Engineer: The target is an ESAT-6-like protein: MSDQIRVSTETLQSRAREYGKAANDIRVILNNLQRLQNTLRTEWEGAAFEGFERQFLELKPKVENFADLMQQINTQLDKTAEAMKQNDQALSKNFGIQNG

The starting minibinder is: SEEEREEREQQQQLLIQLVDIDAELMERIAKFIRDINRRVDEVTKLFRRVEDEDEDRRRRYRDDSDTKAEILMFKQEIIIYIVFELDELEPIM

Backbone model:
């Protein structure tokens, strides 16, 4: 059957906001981990802290890439919703302005 | 018309891309975020316990190293969890 896609522009924009929120939530998580790391640096010293810091430095780019991906999906969904709006408007104008 | 057909094909391609972004993926992402937040809260709570003990009294050399090791293990578990889940999610996206 050909009803595999039943998506309104409003649904796309709502989903886009969900991915944008996910990106922001992930960045908040990373900020919280960064603050914890900064506090540990001022309170603790030695080899255990150095291992801890190295693990965090390796984690940061992975988490940032994931947040960037969520933001990219947010942007793609917004672009899709806008394209659908423009197609609807173009079709309405085409029916109002005949080619013949 | 050719312009009308090209717009319909472009719209179909965009809708196909949207089918690849589904509610199941979003639910997995939401679960991933909730699980990380919960683990971060656990580590933060444990770390504040260590800070309170240090602030209340200057400890003689004792079990502070055990508590610090526990905090490091919790943070390492968060790191492992994040890396593992990201590896599972990237192929789907």
């Amino acid at each position: 059957m050909s009803d595999q896609i039943r998506v309104s522009t409003e649904t796309l924009q709502s989903r886009a906001r969900e991915y944008g929120k996910a990106a922001n939530d992930i960045r908040v998580i990373l900020n919280n981990l960064q603050r914890l790391q900064n506090t540990l640096r001022t309170e603790w010293e030695g080899a255990a802290f150095e291992g801890f810091e190295r693990q965090f430095l390796e984690l940061k780019p992975k988490v940032e890439n994931f947040a960037d991906l969520m933001q990219q999906i947010n942007t793609q969904l917004d672009k899709t919703a806008e394209a659908m709006k423009q197609n609807d408007q173009a079709l309405s104008k085409n029916f109002g302005i005949q080619n013949g | 018309s050719e312009e009308e057909r090209e717009e319909r094909e472009q719209q179909q391609q965009l809708l196909i891309q949207l089918v690849d972004i589904d509610a199941e993926l979003m639910e997995r992402i939401a679960k991933f975020i909730r699980d990380i937040n919960r683990r971060v809260d656990e580590v933060t709570k444990l770390f504040r316990r260590v800070e309170d003990e240090d602030e209340d009294r200057r400890r003689r050399y004792r079990d502070d190293s055990d508590t610090k090791a526990e905090i490091l293990m919790f943070k390492q578990e968060i790191i492992i969890y994040i890396v593992f889940e990201l590896d599972e999610l990237e192929p789907i996206m």

Analyst: Every structure and binding effect discussed here is a computational prediction, not a measurement.

Engineer: The first step is I79Y, in the binder's second helix. What happens?

Analyst: The start has no reliable pose, so I79 has no assignable contacts. The change is predicted to be neutral. Placement stays uncertain, and the start remains the baseline.

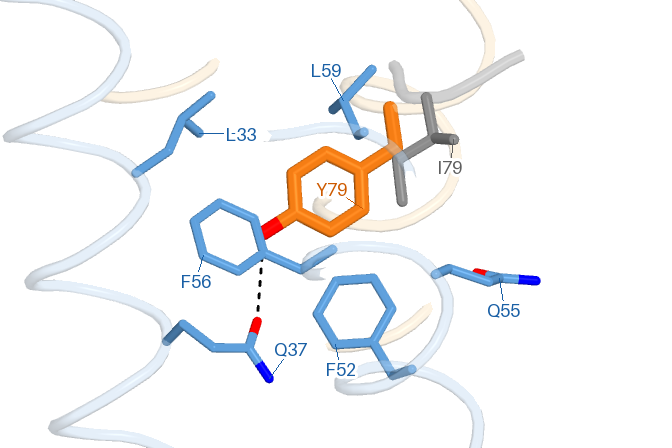
I79Y near target F52, F56 and L59, with the old side chain gray, the new one orange and target residues blue. Only one of the repeated predictions is pictured each time, with dashes for its possible hydrogen bonds; the discussion ignores those that don't recur across predictions.

Engineer: What about F47M/I82R, one change in each helix?

Analyst: Neither original residue has known partners. The pair is expected to reduce affinity and is dropped. Without a dependable pose, the cause is unclear.

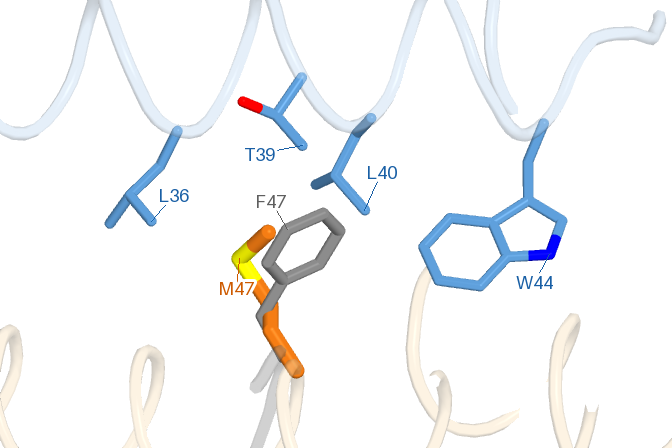
F47M near target T39, L40 and W44.

Engineer: And D22T/K75Y?

Analyst: Both replace charged residues whose contacts are unknown. This step is expected to enhance affinity greatly and becomes the baseline. A credible pose emerges: T22 hydrogen-bonds to target R15 and the Y19 backbone, and touches L77. Y75 lies against target L36, Q37 and L40, hydrogen-bonding to Q37. Uncharged side chains probably bury more easily here, though neither change earns separate credit.

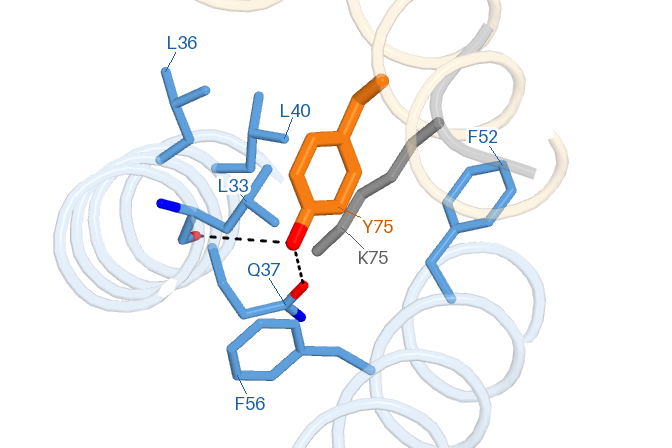
K75Y among target L33, L36, Q37 and L40.

Engineer: How does Q13E/L72V fare?

Analyst: Binder Q13 has no lasting contact, while L72 rests on target W44 and F52. The pair is predicted to be tolerated, but isn't kept. Valine reaches both rings, so a smaller hydrophobe apparently suffices.

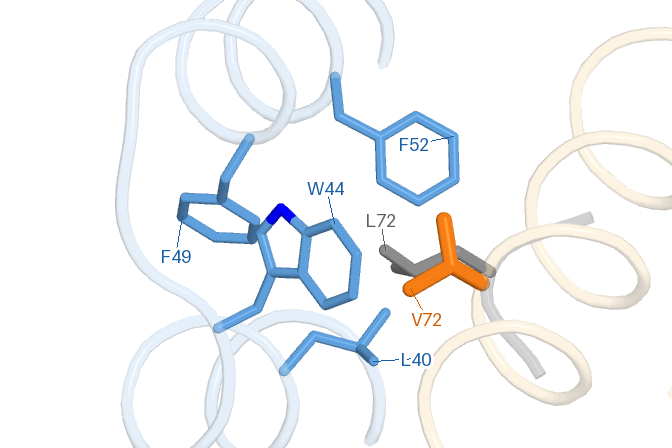
L72V beside target W44 and F52.

Engineer: Next is A23L/I78K.

Analyst: Binder A23 grazes target R15, and I78 grazes target L33. The step is predicted to be severely damaging and is discarded. The reliable pose disappears. Leucine may crowd the interface, or lysine may bring charge into a nonpolar area.

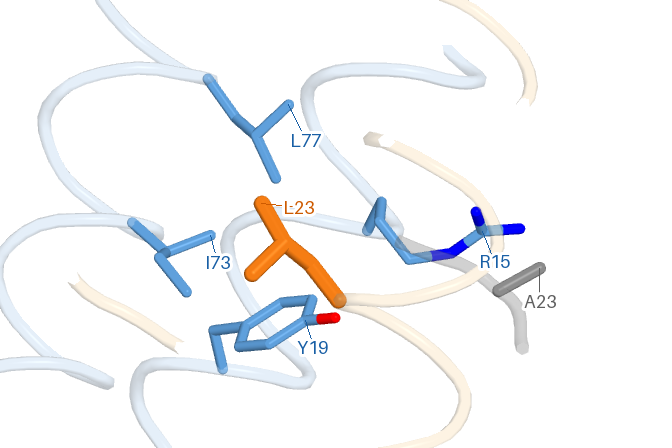
A23L overlaid on the baseline's pose, near target R15 and Y19.

Engineer: What of Q13R/I82A?

Analyst: Binder Q13 is away from the interface, and I82 meets target L59. Predicted affinity hardly moves, so the baseline stands. Alanine still touches L59, suggesting that bulk is dispensable there.

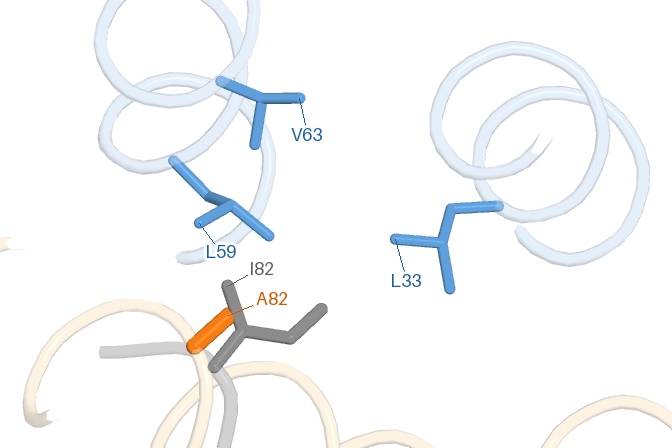
I82A near target L59 and V63.

Engineer: And Y61L/L89Q?

Analyst: Y61, in a binder loop, has no steady partner, while L89 leans on target F66. Both changes together are predicted to be tolerated, without being adopted. Glutamine loses F66, though new salt bridges, binder R8 to target D88 and binder R62 to target E43, may compensate.

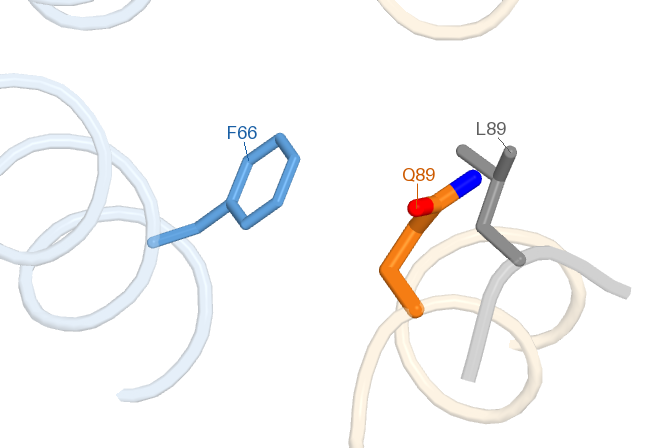
L89Q beside target F66.

Engineer: What does A23P/I36S do?

Analyst: Binder A23 only brushes target R15, and I36 sits against target I29. Affinity is expected to stay level, and the baseline holds. Proline packs against R15 and serine retains I29. Binder T22 and M26 lose backbone hydrogen bonds to target Y19, perhaps because proline distorts the helix.

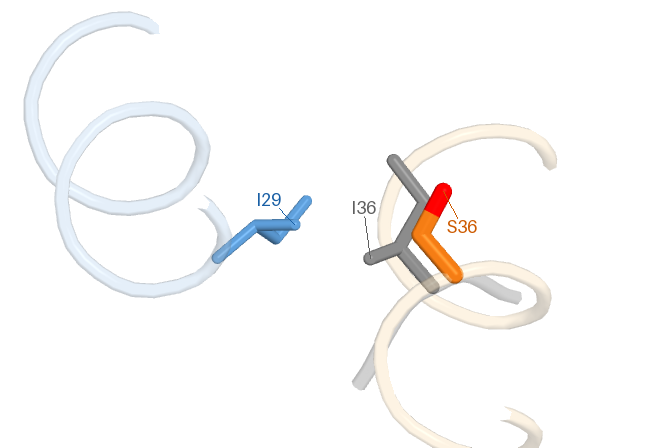
I36S beside target I29.

Engineer: How about L86I alone?

Analyst: Binder L86 contacts target K62 and F66. The change is predicted to be advantageous and joins the baseline. Isoleucine touches target V63 and F66, while binder D87 gains a salt bridge to K62 and E90 a hydrogen bond to target N65. Branching nearer the backbone may seat this helix better.

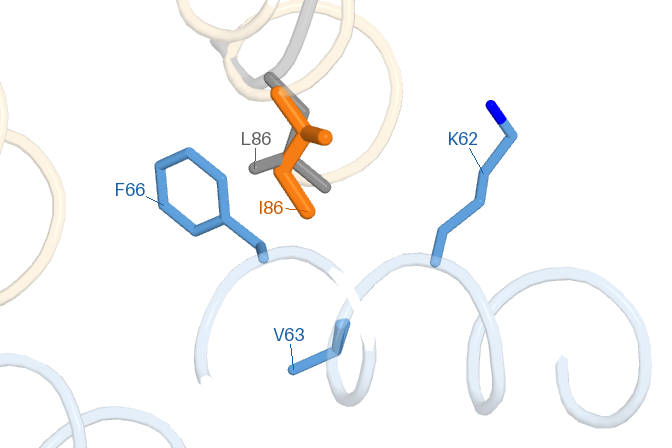
L86I among target K62, V63 and F66.

Engineer: And V19Y?

Analyst: Binder V19 covers target V7 and T11. No real affinity change is predicted, so valine stays. Tyrosine keeps both and adds packing and a hydrogen bond with target R15. These additions may merely offset the cost of accommodating a ring.

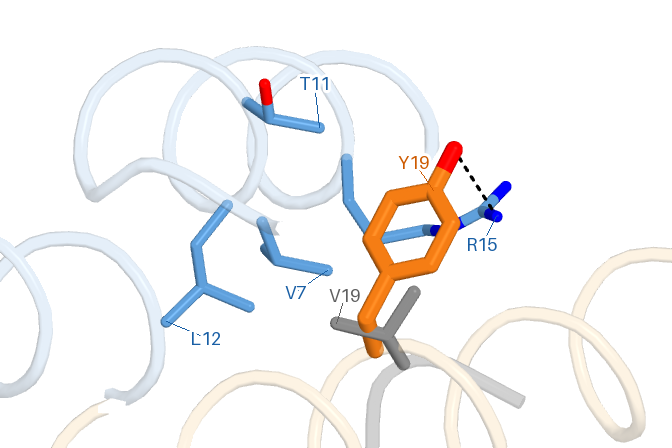
V19Y near target V7, T11 and R15.

Engineer: What follows from M26A?

Analyst: Binder M26 lies along target E18 and Y19. The change is expected to reduce affinity and is rejected. Alanine retains Y19 but loses E18, and binder T22 stops packing on target R15. Methionine's length probably fills space that alanine leaves open.

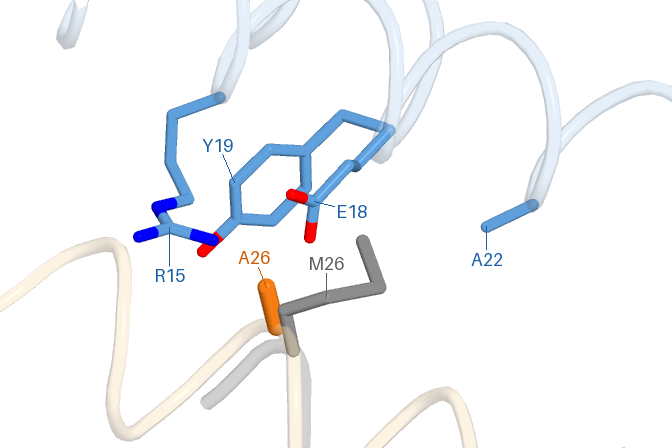
M26A near target E18, Y19 and A22.

Engineer: Now L15I/L89M?

Analyst: Binder L15 touches target V7 and M84, and L89 touches target F66. The pair is predicted to be tolerated and isn't carried forward. Isoleucine trades V7 for target S8 and T9 while keeping M84, and methionine retains F66. Similar hydrophobes seem interchangeable here.

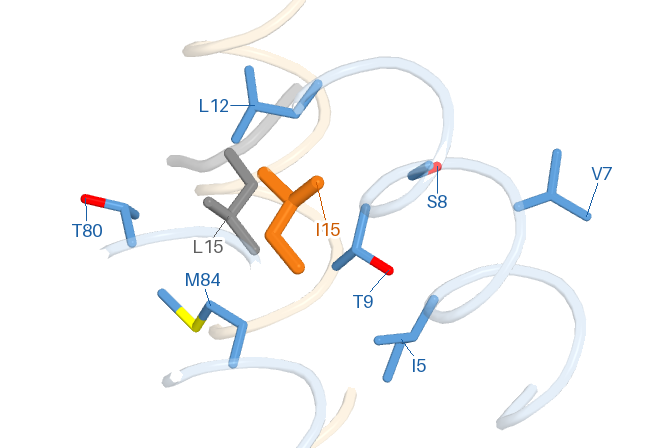
L15I near target V7, S8, T9 and M84.

Engineer: What about L14Y/L18M?

Analyst: Binder L14 has no steady partner, and L18 rests on target L77. This step is expected to enhance affinity and becomes the baseline. Y14 stays unengaged and M18 keeps L77. Elsewhere, binder V19 gains a backbone hydrogen bond to target R15, F32 reaches target I26, and Y75 reaches target L33. The helices may settle better, but the contacts don't reveal which change matters.

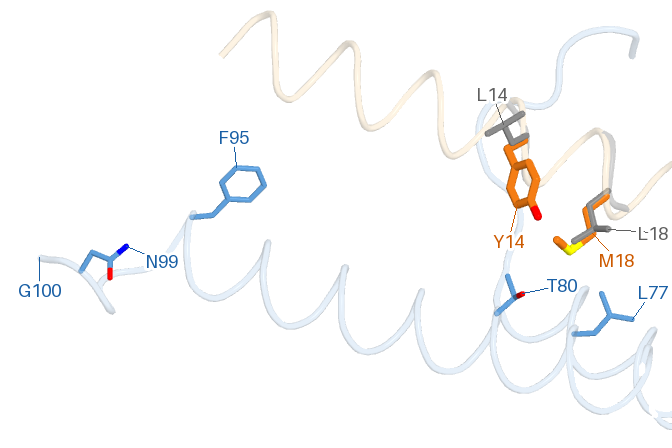
L18M and L14Y, with target L77, T80 and F95.

Engineer: And V19Y/I36F?

Analyst: Binder V19 meets target V7, T11 and R15, while I36 meets target I29. The combination is predicted to be damaging and is set aside. Tyrosine adds R15 contacts and phenylalanine keeps I29, but binder M26 loses target A22. V19Y alone was neutral on an earlier baseline, so suspicion falls on phenylalanine's bulk.

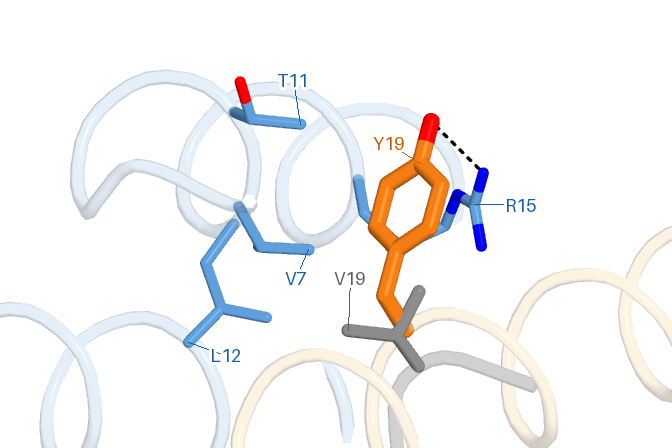
V19Y beside target V7, T11 and R15.

Engineer: What comes of Q10D/Q11E?

Analyst: Neither binder glutamine consistently touches the target. The predicted effect is neutral, leaving the baseline in place. The acids find no partners either, probably facing solvent.

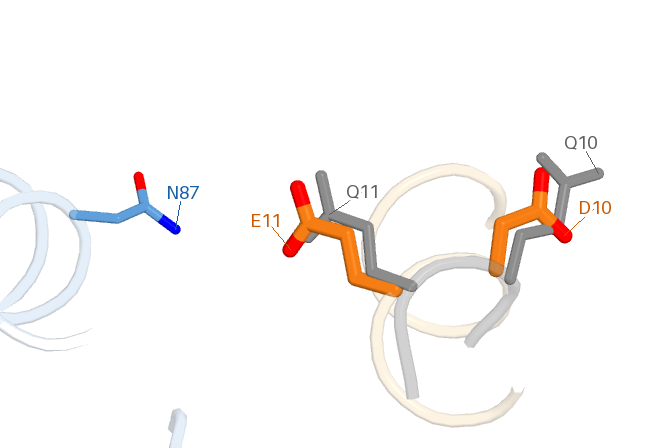
Q11E and Q10D, with target N87.

Engineer: And E3D?

Analyst: E3, near the binder's N-terminus, has no steady contact. The change is predicted to be tolerated but isn't retained. Aspartate also stays unengaged. Binder Q12 and L15 lose contacts around target V7, for no evident reason.

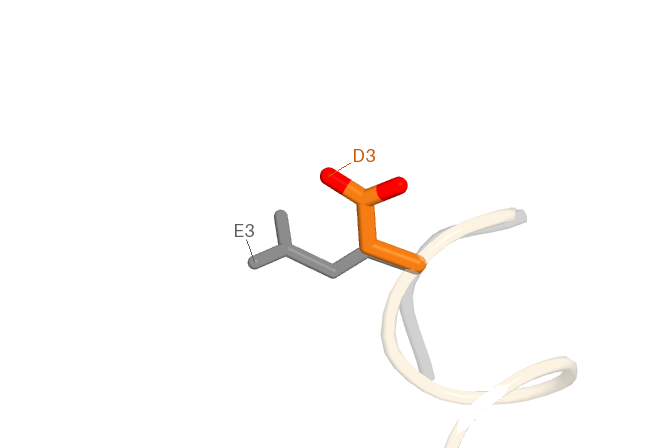
E3D, with no target residue close enough to draw.

Engineer: How does I16L/M26W do?

Analyst: Binder I16 contacts target Q4 and V7, while M26 spans target E18, Y19 and A22. Affinity is expected to fall, so the baseline stays. Tryptophan keeps those partners and adds target R15, but leucine only skims target S8, and binder Q12 loses its hydrogen bond to V7. Either leucine's shape or tryptophan's size could shift the helix.

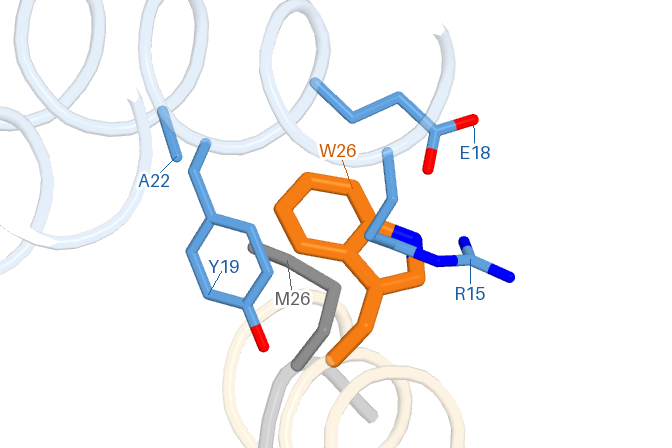
M26W near target R15, E18, Y19 and A22.

Engineer: What about I36F/E90Q?

Analyst: Binder I36 touches target I29, while E90 hydrogen-bonds to target N65 and contacts L69. The pair is predicted to be damaging and is dropped. Glutamine keeps L69 but loses the hydrogen bond. Phenylalanine retains I29, and binder M26 again loses target A22. That repetition suggests the ring displaces the helix, although I36F is never isolated.

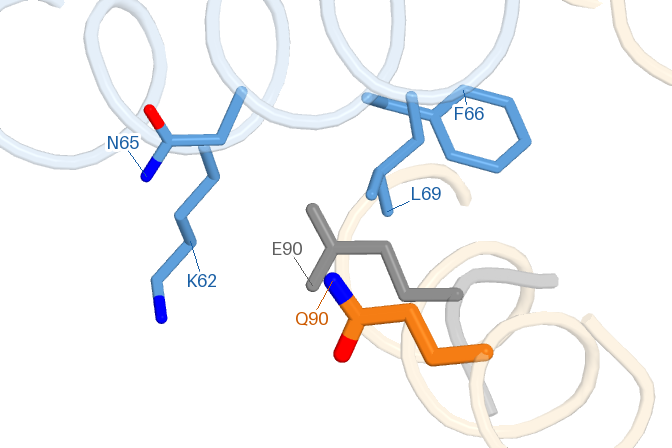
E90Q near target K62, N65 and L69.

Engineer: Which design is best overall?

Analyst: The one carrying L14Y/L18M/D22T/K75Y/L86I, with a confident modelled interface and far better predicted affinity than the start: SEEEREEREQQQQYLIQMVDITAELMERIAKFIRDINRRVDEVTKLFRRVEDEDEDRRRRYRDDSDTKAEILMFYQEIIIYIVFEIDELEPIM

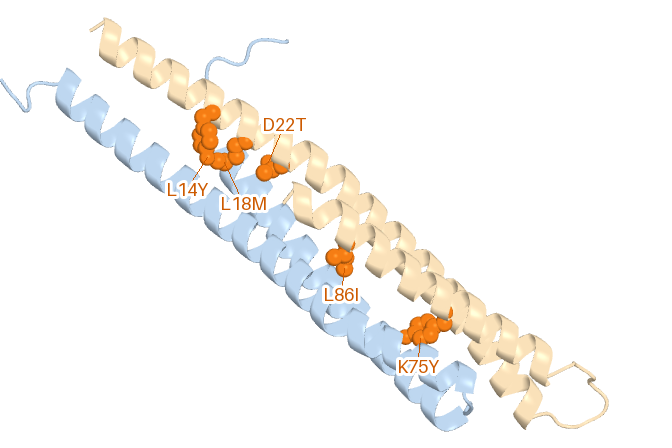
The final complex, target pale blue and binder pale orange, with side chains that differ from the start as orange spheres.

Engineer: So what does this target want from a binder?

Analyst: The predictions favor two largely hydrophobic helical faces with well-placed polar contacts. On the binder's first helix, they favor threonine at 22 by target R15 and Y19, methionine at 26 along target E18 to A22, and hydrophobes at 15, 16, 18 and 19 around target V7, L77 and M84. Binder F32, I33 and I36 cover target I26 and I29.

On the second helix, they favor tyrosine at 75 among target L33, L36, Q37 and L40, a hydrophobe at 72 by target W44, and isoleucine at 86 against target V63 and F66. Binder D87 and E90 supply polar partners for target K62 and N65.

They disfavor shrinking M26 to alanine and, on evidence from paired changes only, charges at 22, 75, 78 or 82 and added bulk at 23, 26 or 36. Extra contacts alone don't guarantee better predicted affinity.